Engineer: The site has a phenylalanine on a strand near the target's N-terminus, beside a patch of leucines and isoleucines. The target is a putative restriction endonuclease domain-containing protein from the Bacteroidota/Chlorobiota group, and the binder is a 63-residue minibinder.

Target: MQIHFEHPLSDAGFAALCQENDTLHIEQNPDGSLLIMSPTGGLSGARNTRIMRYLDEWAEDDGTGIAFDSSTMFRLPNGAHRMPDAAWVQRERYLALTEDERAGFVPLAPDFVIELRSPTDPLHALKHKMNEYVRAGVRLGWLIDPQTETVTTYTPDDPPEVLDRPDRVTANTVVEGFTLPMKRIWDPLGTA

Starting binder: MKIKRGGKKLSLNPGDFKSASEFKEFIEEFLKENGAPTEDVIKFFEQLFFYIKKKDSDIIITA

Here is the predicted structure of the unmutated complex.
């Protein structure tokens, strides 16, 4: 569901609405319109849990950045407020924020984002969002689509590249050497 | 009061409504015709009314 305003909410108004409606997933487009999304389904939640476990473990061992889960709001330079399913920010960039900025909506584009397609997400809308991330300063993006078992890689300098049913995906930039095993993302229940 | 309705789109001005309850009930009717809105979504519109009523601003809802 989308809501367009002739006169957009203030930043404080948007933040208060998000706080008062913490059971809703609410994003804001650059024009100030709101996107209200369906709650995460059980399988998507299980897949997201796997994604975050591997990313956070790698980020802690690597030590050059900080991983964030799907509840984190980023304020992008284009004015959008986005909650990617997973994000990673270079440690220096995050620590350069004030204490208040670190405690609230994060006023930067992440260095790396992952979006997991749920059954209710139109593919064209997610592709548009991935392109927006890259234009806003995200340096690497993965779009994971369980429906087609594909991973699409987004970078600033190249066209998107589709990986067809990979067993693993390894980053060659930004989070270099991060490897995401895909088995339990494709089959979160382990029944195949 | 100028309400425009076409398929999944609803255009209105929240300032034309007498109360948050009247606004909420109208939005709920529209959303029910285009899906099954949750109670949390309906409560969101009640709260939204208070933030935008005094701006005298049109909104467009796409279900």
């Amino acid at each position: 569901m989308q809501i367009h305003f002739e006169h957009p909410l203030s930043d404080a108004g948007f933040a208060a609405l998000c706080q008062e409606n913490d059971t809703l997933h609410i994003e804001q487009n650059p024009d100030g319109s709101l996107l209200i999304m369906s709650p995460t389904g059980g399988l998507s939640g299980a897949r997201n849990t796997r994604i975050m476990r591997y990313l956070d473990e790698w980020a802690e061992d690597d030590g050059t950045g900080i991983a964030f889960d799907s509840s984190t709001m980023f304020r992008l330079p284009n004015g959008a407020h986005r909650m990617p399913d997973a994000a990673w920010v270079q440690r220096e960039r995050y620590l350069a924020l004030t204490e208040d900025e670190r405690a609230g909506f994060v006023p930067l584009a992440p260095d790396f984002v992952i979006e997991l397609r749920s059954p209710t997400d139109p593919l064209h809308a997610l592709k548009h969002k991935m392109n927006e991330y890259v234009r806003a300063g995200v340096r690497l993006g993965w779009l994971i689509d369980p429906q087609t078992e594909t991973v699409t890689t987004y970078t600033p300098d190249d066209p998107p590249e589709v990986l067809d049913r990979p067993d693993r995906v390894t980053a060659n930039t930004v989070v270099e050497g991060f490897t995401l095993p895909m088995k339990r993302i494709w089959d979160p229940l382990g029944t195949a | 009061m100028k309400i425009k309705r076409g398929g999944k789109k609803l255009s209105l001005n929240p300032g034309d409504f007498k109360s948050a309850s009247e606004f909420k009930e109208f939005i709920e009717e529209f959303l029910k015709e285009n899906g099954a809105p949750t109670e949390d979504v309906i409560k969101f519109f009640e709260q939204l009314f208070f933030y935008i009523k005094k701006k005298d601003s049109d909104i467009i809802i796409t279900a």

How do they meet?

Analyst: Every structure and outcome here is a prediction, with no binding measurements behind it. The binder's second helix lies across that hydrophobic patch, near the target's Phe5. The binder's last strand pairs with the target's backbone at Gln2 and His4. Each step is compared with the reference, the best design so far.

Engineer: What does binder valine 41 to phenylalanine do in the second helix?

Analyst: It ranks worse. Val41 only grazes the target's Met1 and Leu24, while the ring rests against Met1 and Ile36. Elsewhere, binder Ile60 loses the target's His4 and other contacts form. The extra bulk may be awkward here, but the contacts give no clear cause.

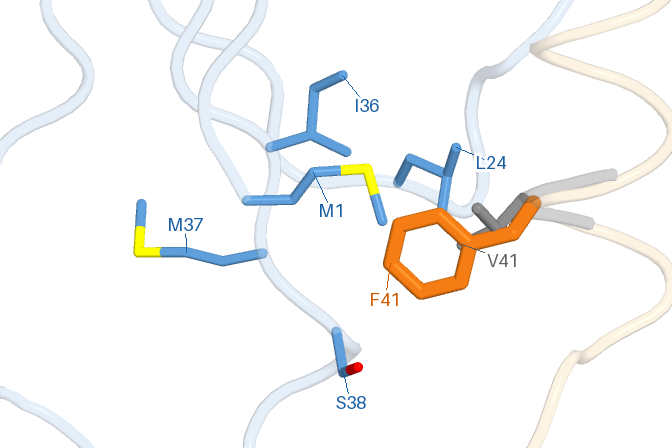
Valine 41 to phenylalanine near the target's Met1, Leu24 and Ile36, with the old side chain gray, the new one orange and target residues blue. In every panel, a dashed line is a polar contact in that particular model; only those that persist from model to model count as bonds in the text.

Engineer: And phenylalanine 44 to histidine with leucine 48 to isoleucine, in the same helix?

Analyst: Predicted affinity is far lower, and the binder cannot be placed reliably. In the reference, binder Phe44 sits among the target's Ile3, Leu17, Asn21, Leu24, Ile26, Leu34 and Ile36, and binder Leu48 meets Phe5. A polar ring may suit that greasy pocket poorly, and beta-branched isoleucine is less suited to a helix, but the two effects cannot be separated.

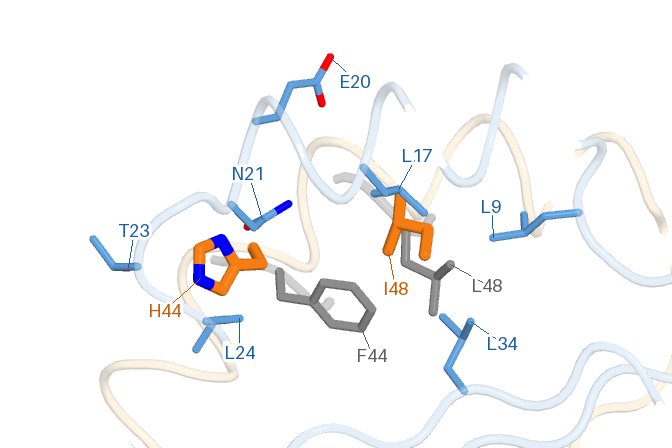
Phenylalanine 44 to histidine and leucine 48 to isoleucine, laid onto the earlier pose near the target's Leu9, Leu17, Asn21 and Leu24.

Engineer: What about threonine 62 to isoleucine, on the binder's last strand?

Analyst: That comes out ahead in the prediction and becomes the reference. Both residues make the same backbone hydrogen bond to the target's Gln2, while binder Ile60 and Ile61 lose contact with the target's His4 and Ile3, respectively. Isoleucine suits strands, which may help, though the contacts do not explain the gain.

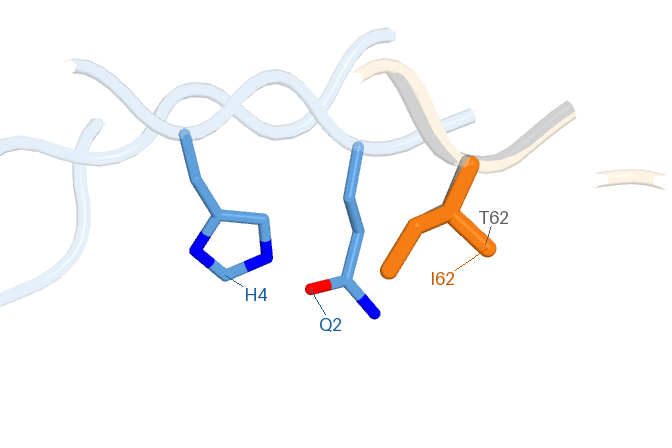
Threonine 62 to isoleucine beside the target's Gln2 and His4.

Engineer: Back on the helix, how does tyrosine 51 to glutamine fare?

Analyst: It ranks about the same, so the tyrosine stays. The ring lies along the target's Gly13, Ala16 and Leu17. Glutamine keeps only Gly13 but hydrogen-bonds to its backbone, and binder Gln47 gains contact with the target's Glu20. These gains may offset the lost surface.

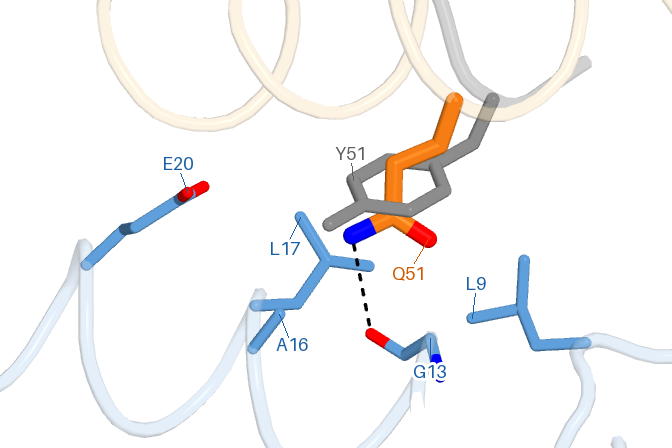
Tyrosine 51 to glutamine near the target's Gly13, Ala16 and Leu17.

Engineer: Suppose a step combines serine 57 to glutamine, in the binder's loop, with isoleucine 60 to threonine, in the following strand?

Analyst: The pair is expected to enhance affinity, and both edits join the reference. Gln57 keeps serine's hydrogen bonds to the backbone of the target's Glu6 and His7, and its longer side chain lies against both, where serine rests only on His7. Thr60 preserves the backbone pairing with the target's His4. Binder Asp58 also settles against Glu6, and binder Ile61 regains Ile3. A closer fit is plausible, but neither edit can be credited alone.

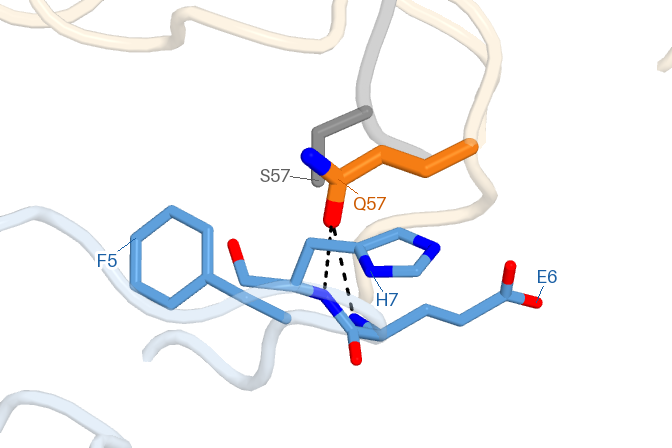
Serine 57 to glutamine beside the target's Phe5, Glu6 and His7.

Engineer: Next door, what happens with aspartate 58 to leucine?

Analyst: Predicted affinity is essentially unchanged, and the edit is not kept. Leucine removes a negative charge close to the target's Glu6 while retaining the backbone hydrogen bonds to it. Binder Leu48 loses the target's Leu17. Any relief from repulsion appears small or offset.

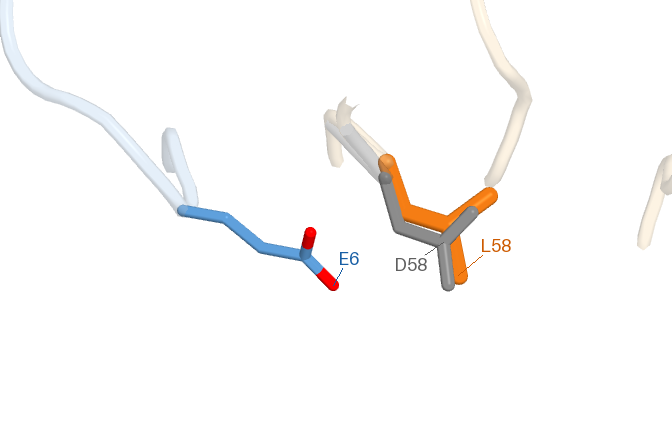
Aspartate 58 to leucine beside the target's Glu6.

Engineer: What does phenylalanine 44 to leucine do on its own?

Analyst: The design ranks lower. Leucine keeps most of the pocket contacts but no longer reaches the target's Ile3. Binder Leu48 loses the target's Leu9, and binder Tyr51 moves from Gly13 and Ala16 toward Leu9. A hydrogen bond forms from binder Gln47 to the target's Asn21, yet the smaller side chain probably leaves the pocket underfilled.

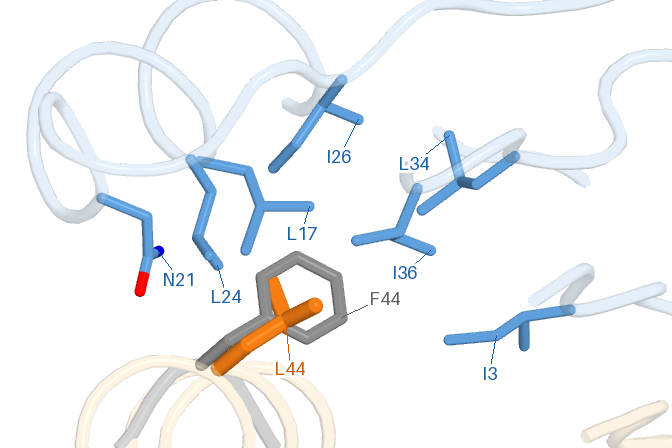
Phenylalanine 44 to leucine among the target's Ile3, Leu17, Leu24, Ile26 and Ile36.

Engineer: And serine 11 to threonine, on the binder's second strand?

Analyst: The ranking holds level, and the reference stands. Neither residue has a lasting contact with the target, so the added methyl group presumably has little to act on.

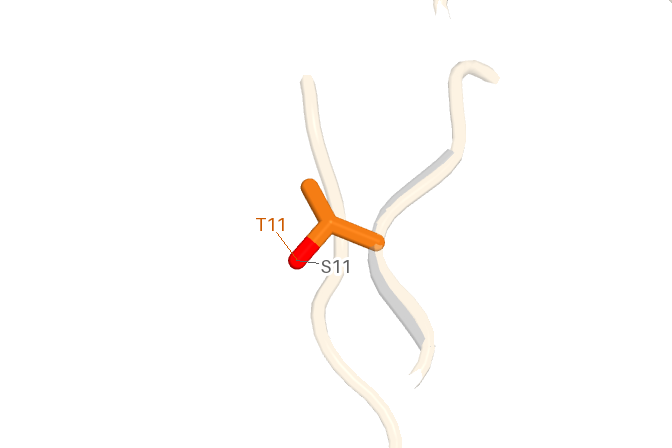
Serine 11 to threonine, with no target residue close enough to draw.

Engineer: How about aspartate 16 to phenylalanine, in a binder loop, together with phenylalanine 44 to leucine?

Analyst: This comes out behind in the prediction. Position 16 makes no stable target contact with either side chain, and Leu44 misses the target's Ile3 and Ile26. Since the leucine edit also ranks lower alone, it is the likely cause.

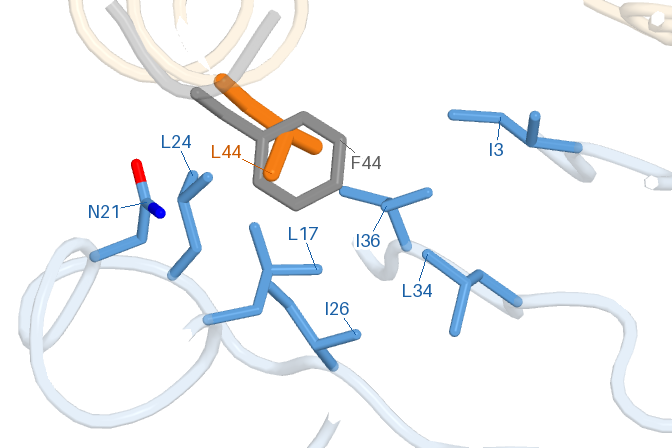
Phenylalanine 44 to leucine near the target's Ile3, Leu24 and Ile26.

Engineer: And phenylalanine 44 to leucine with alanine 63 to isoleucine, at the binder's C-terminus?

Analyst: That combination is expected to reduce affinity. Ile63 only brushes the target's Met1, as alanine does, while Leu44 again misses Ile3 and Ile26. The larger terminal residue seems to offer nothing that replaces the ring.

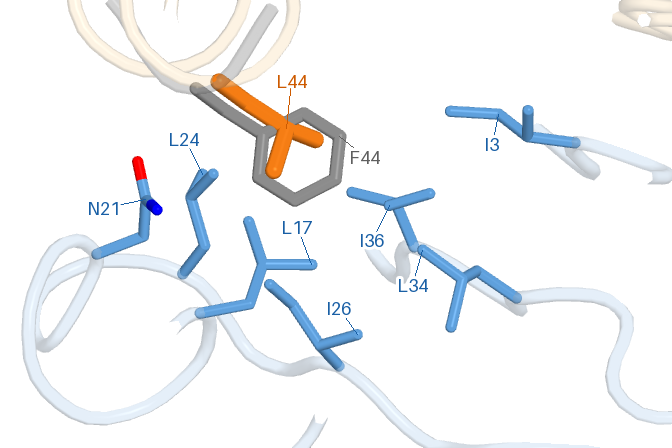
Phenylalanine 44 to leucine amid the target's Ile3, Leu17, Ile26 and Ile36.

Engineer: What comes of aspartate 58 to asparagine?

Analyst: It ranks alongside the reference and is not adopted. The amide removes the like charge and adds a hydrogen bond to the target's Glu6. With aspartate, leucine and asparagine all comparable, the backbone bonds they share probably matter more than the side chain.

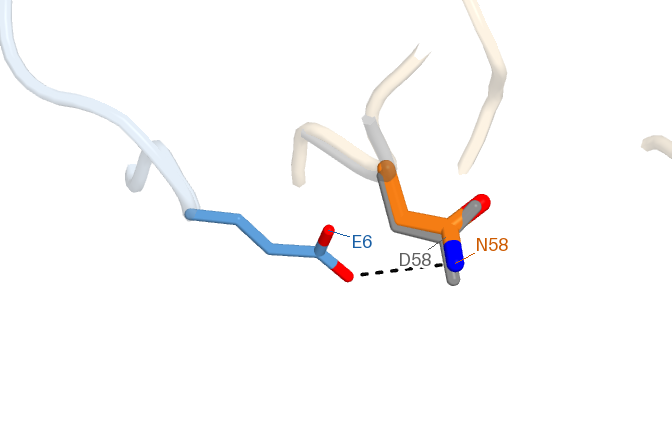
Aspartate 58 to asparagine beside the target's Glu6.

Engineer: What if serine 11 to threonine accompanies glutamine 47 to threonine, on the second helix?

Analyst: No clear change in affinity is expected, so neither is kept. Binder Thr11 remains out of contact. Gln47 skims the target's Leu17, Glu20 and Asn21, whereas Thr47 sits more firmly against Leu17 and Glu20. Closer contact at this rim apparently adds little.

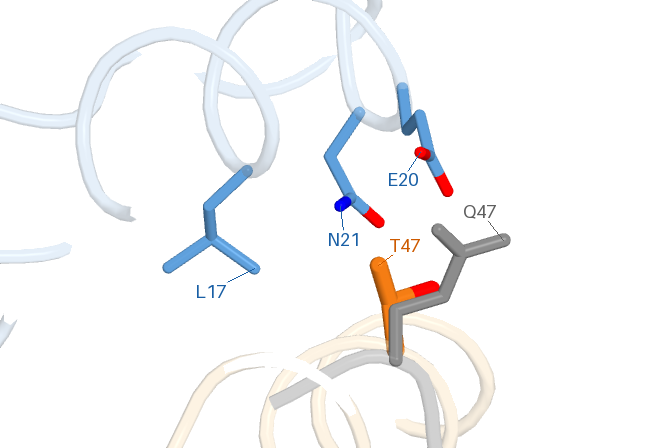
Glutamine 47 to threonine near the target's Leu17, Glu20 and Asn21.

Engineer: How does phenylalanine 44 to arginine compare?

Analyst: It ranks far worse. The binder shifts, and Arg44 lies against the target's Pro39, outside the pocket. Binder Asp40 loses its hydrogen bond to the target's Thr23 and its contact with Leu24, while binder Phe45 moves from Ile3 to Leu24 and Ile36. The cost of burying a charge among hydrophobic residues probably drives this rearrangement.

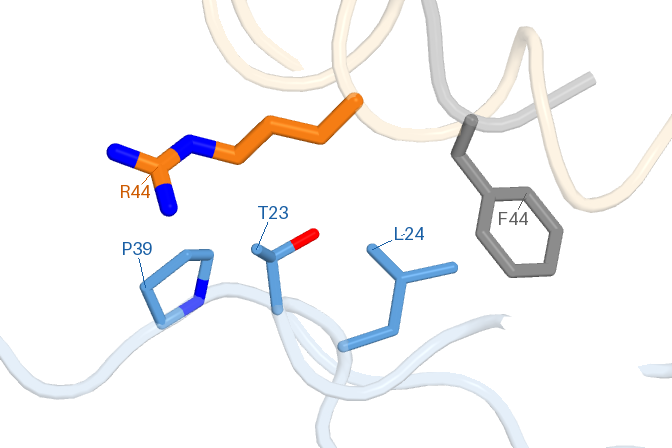
Phenylalanine 44 to arginine near the target's Thr23, Leu24 and Pro39, with the old binder laid onto the new pose.

Engineer: And isoleucine 52 to leucine, just past the helix?

Analyst: The prediction is effectively a tie, leaving Ile52 in place. Both isomers touch the target's Phe5. Binder Leu48 loses the target's Leu9 and Leu17, and binder Tyr51 loses a hydrogen bond to Glu20. Binder Phe44 and Ile59 gain the target's Leu34 and Ile3, respectively, perhaps compensating.

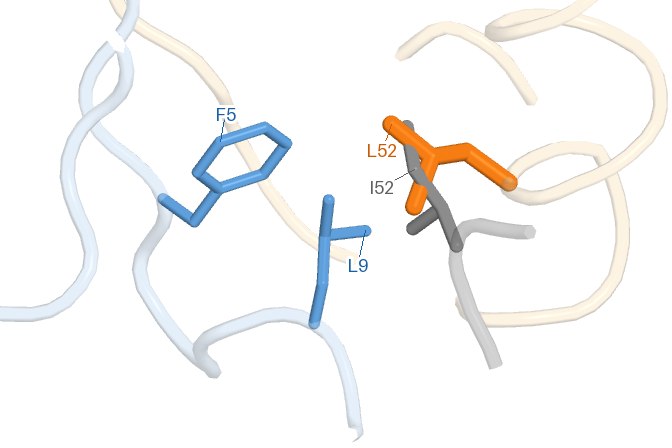
Isoleucine 52 to leucine near the target's Phe5 and Leu9.

Engineer: What about leucine 48 to valine with isoleucine 52 to methionine?

Analyst: Predicted affinity is much lower. Val48 keeps the target's Phe5 and gains Ile3 but loses Leu9 and Leu17. Met52 lets go of Phe5, and binder Tyr51 swings toward it, away from Gly13 and Ala16. Shortening one side chain while making the other more flexible may loosen the fit around Phe5, though either edit could dominate.

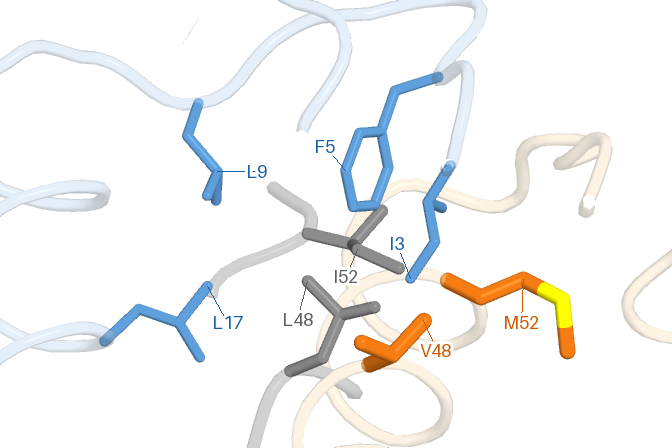
Leucine 48 to valine and isoleucine 52 to methionine near the target's Ile3, Phe5, Leu9 and Leu17.

Engineer: Which design is best overall?

Analyst: The one carrying threonine 62 to isoleucine, serine 57 to glutamine and isoleucine 60 to threonine. It ranks higher than the start, with a confidently predicted interface.

Final binder: MKIKRGGKKLSLNPGDFKSASEFKEFIEEFLKENGAPTEDVIKFFEQLFFYIKKKDQDITIIA

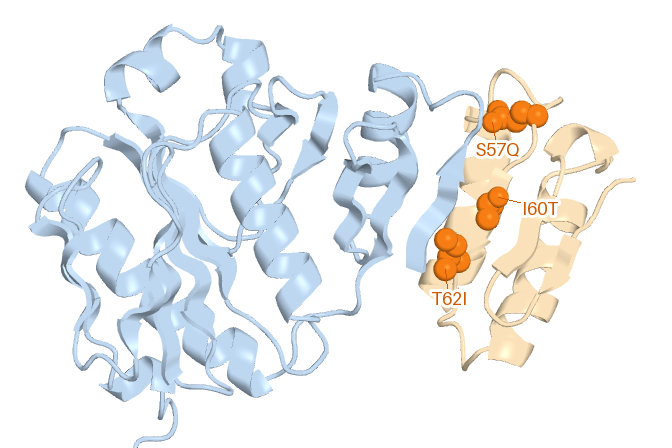
The whole final complex, with the target pale blue, the binder pale orange and side chains that differ from the start as orange spheres.

Engineer: So what does this target want from a binder?

Analyst: The predictions favor phenylalanine at binder position 44, filling the pocket around the target's Ile3, Leu17, Leu24, Ile26 and Ile36. They favor aliphatic side chains against the target's Phe5, with leucine at binder position 48 and isoleucine or leucine at 52. They also favor backbone pairing with the target's Gln2, His4 and Glu6, supported by binder Ile62 and by Gln57 and Thr60 together. Binder positions 47, 51 and 58 tolerate the alternatives tried. The things to avoid are a smaller or charged residue at 44, phenylalanine at 41, and the pairings of His44 with Ile48 and Val48 with Met52.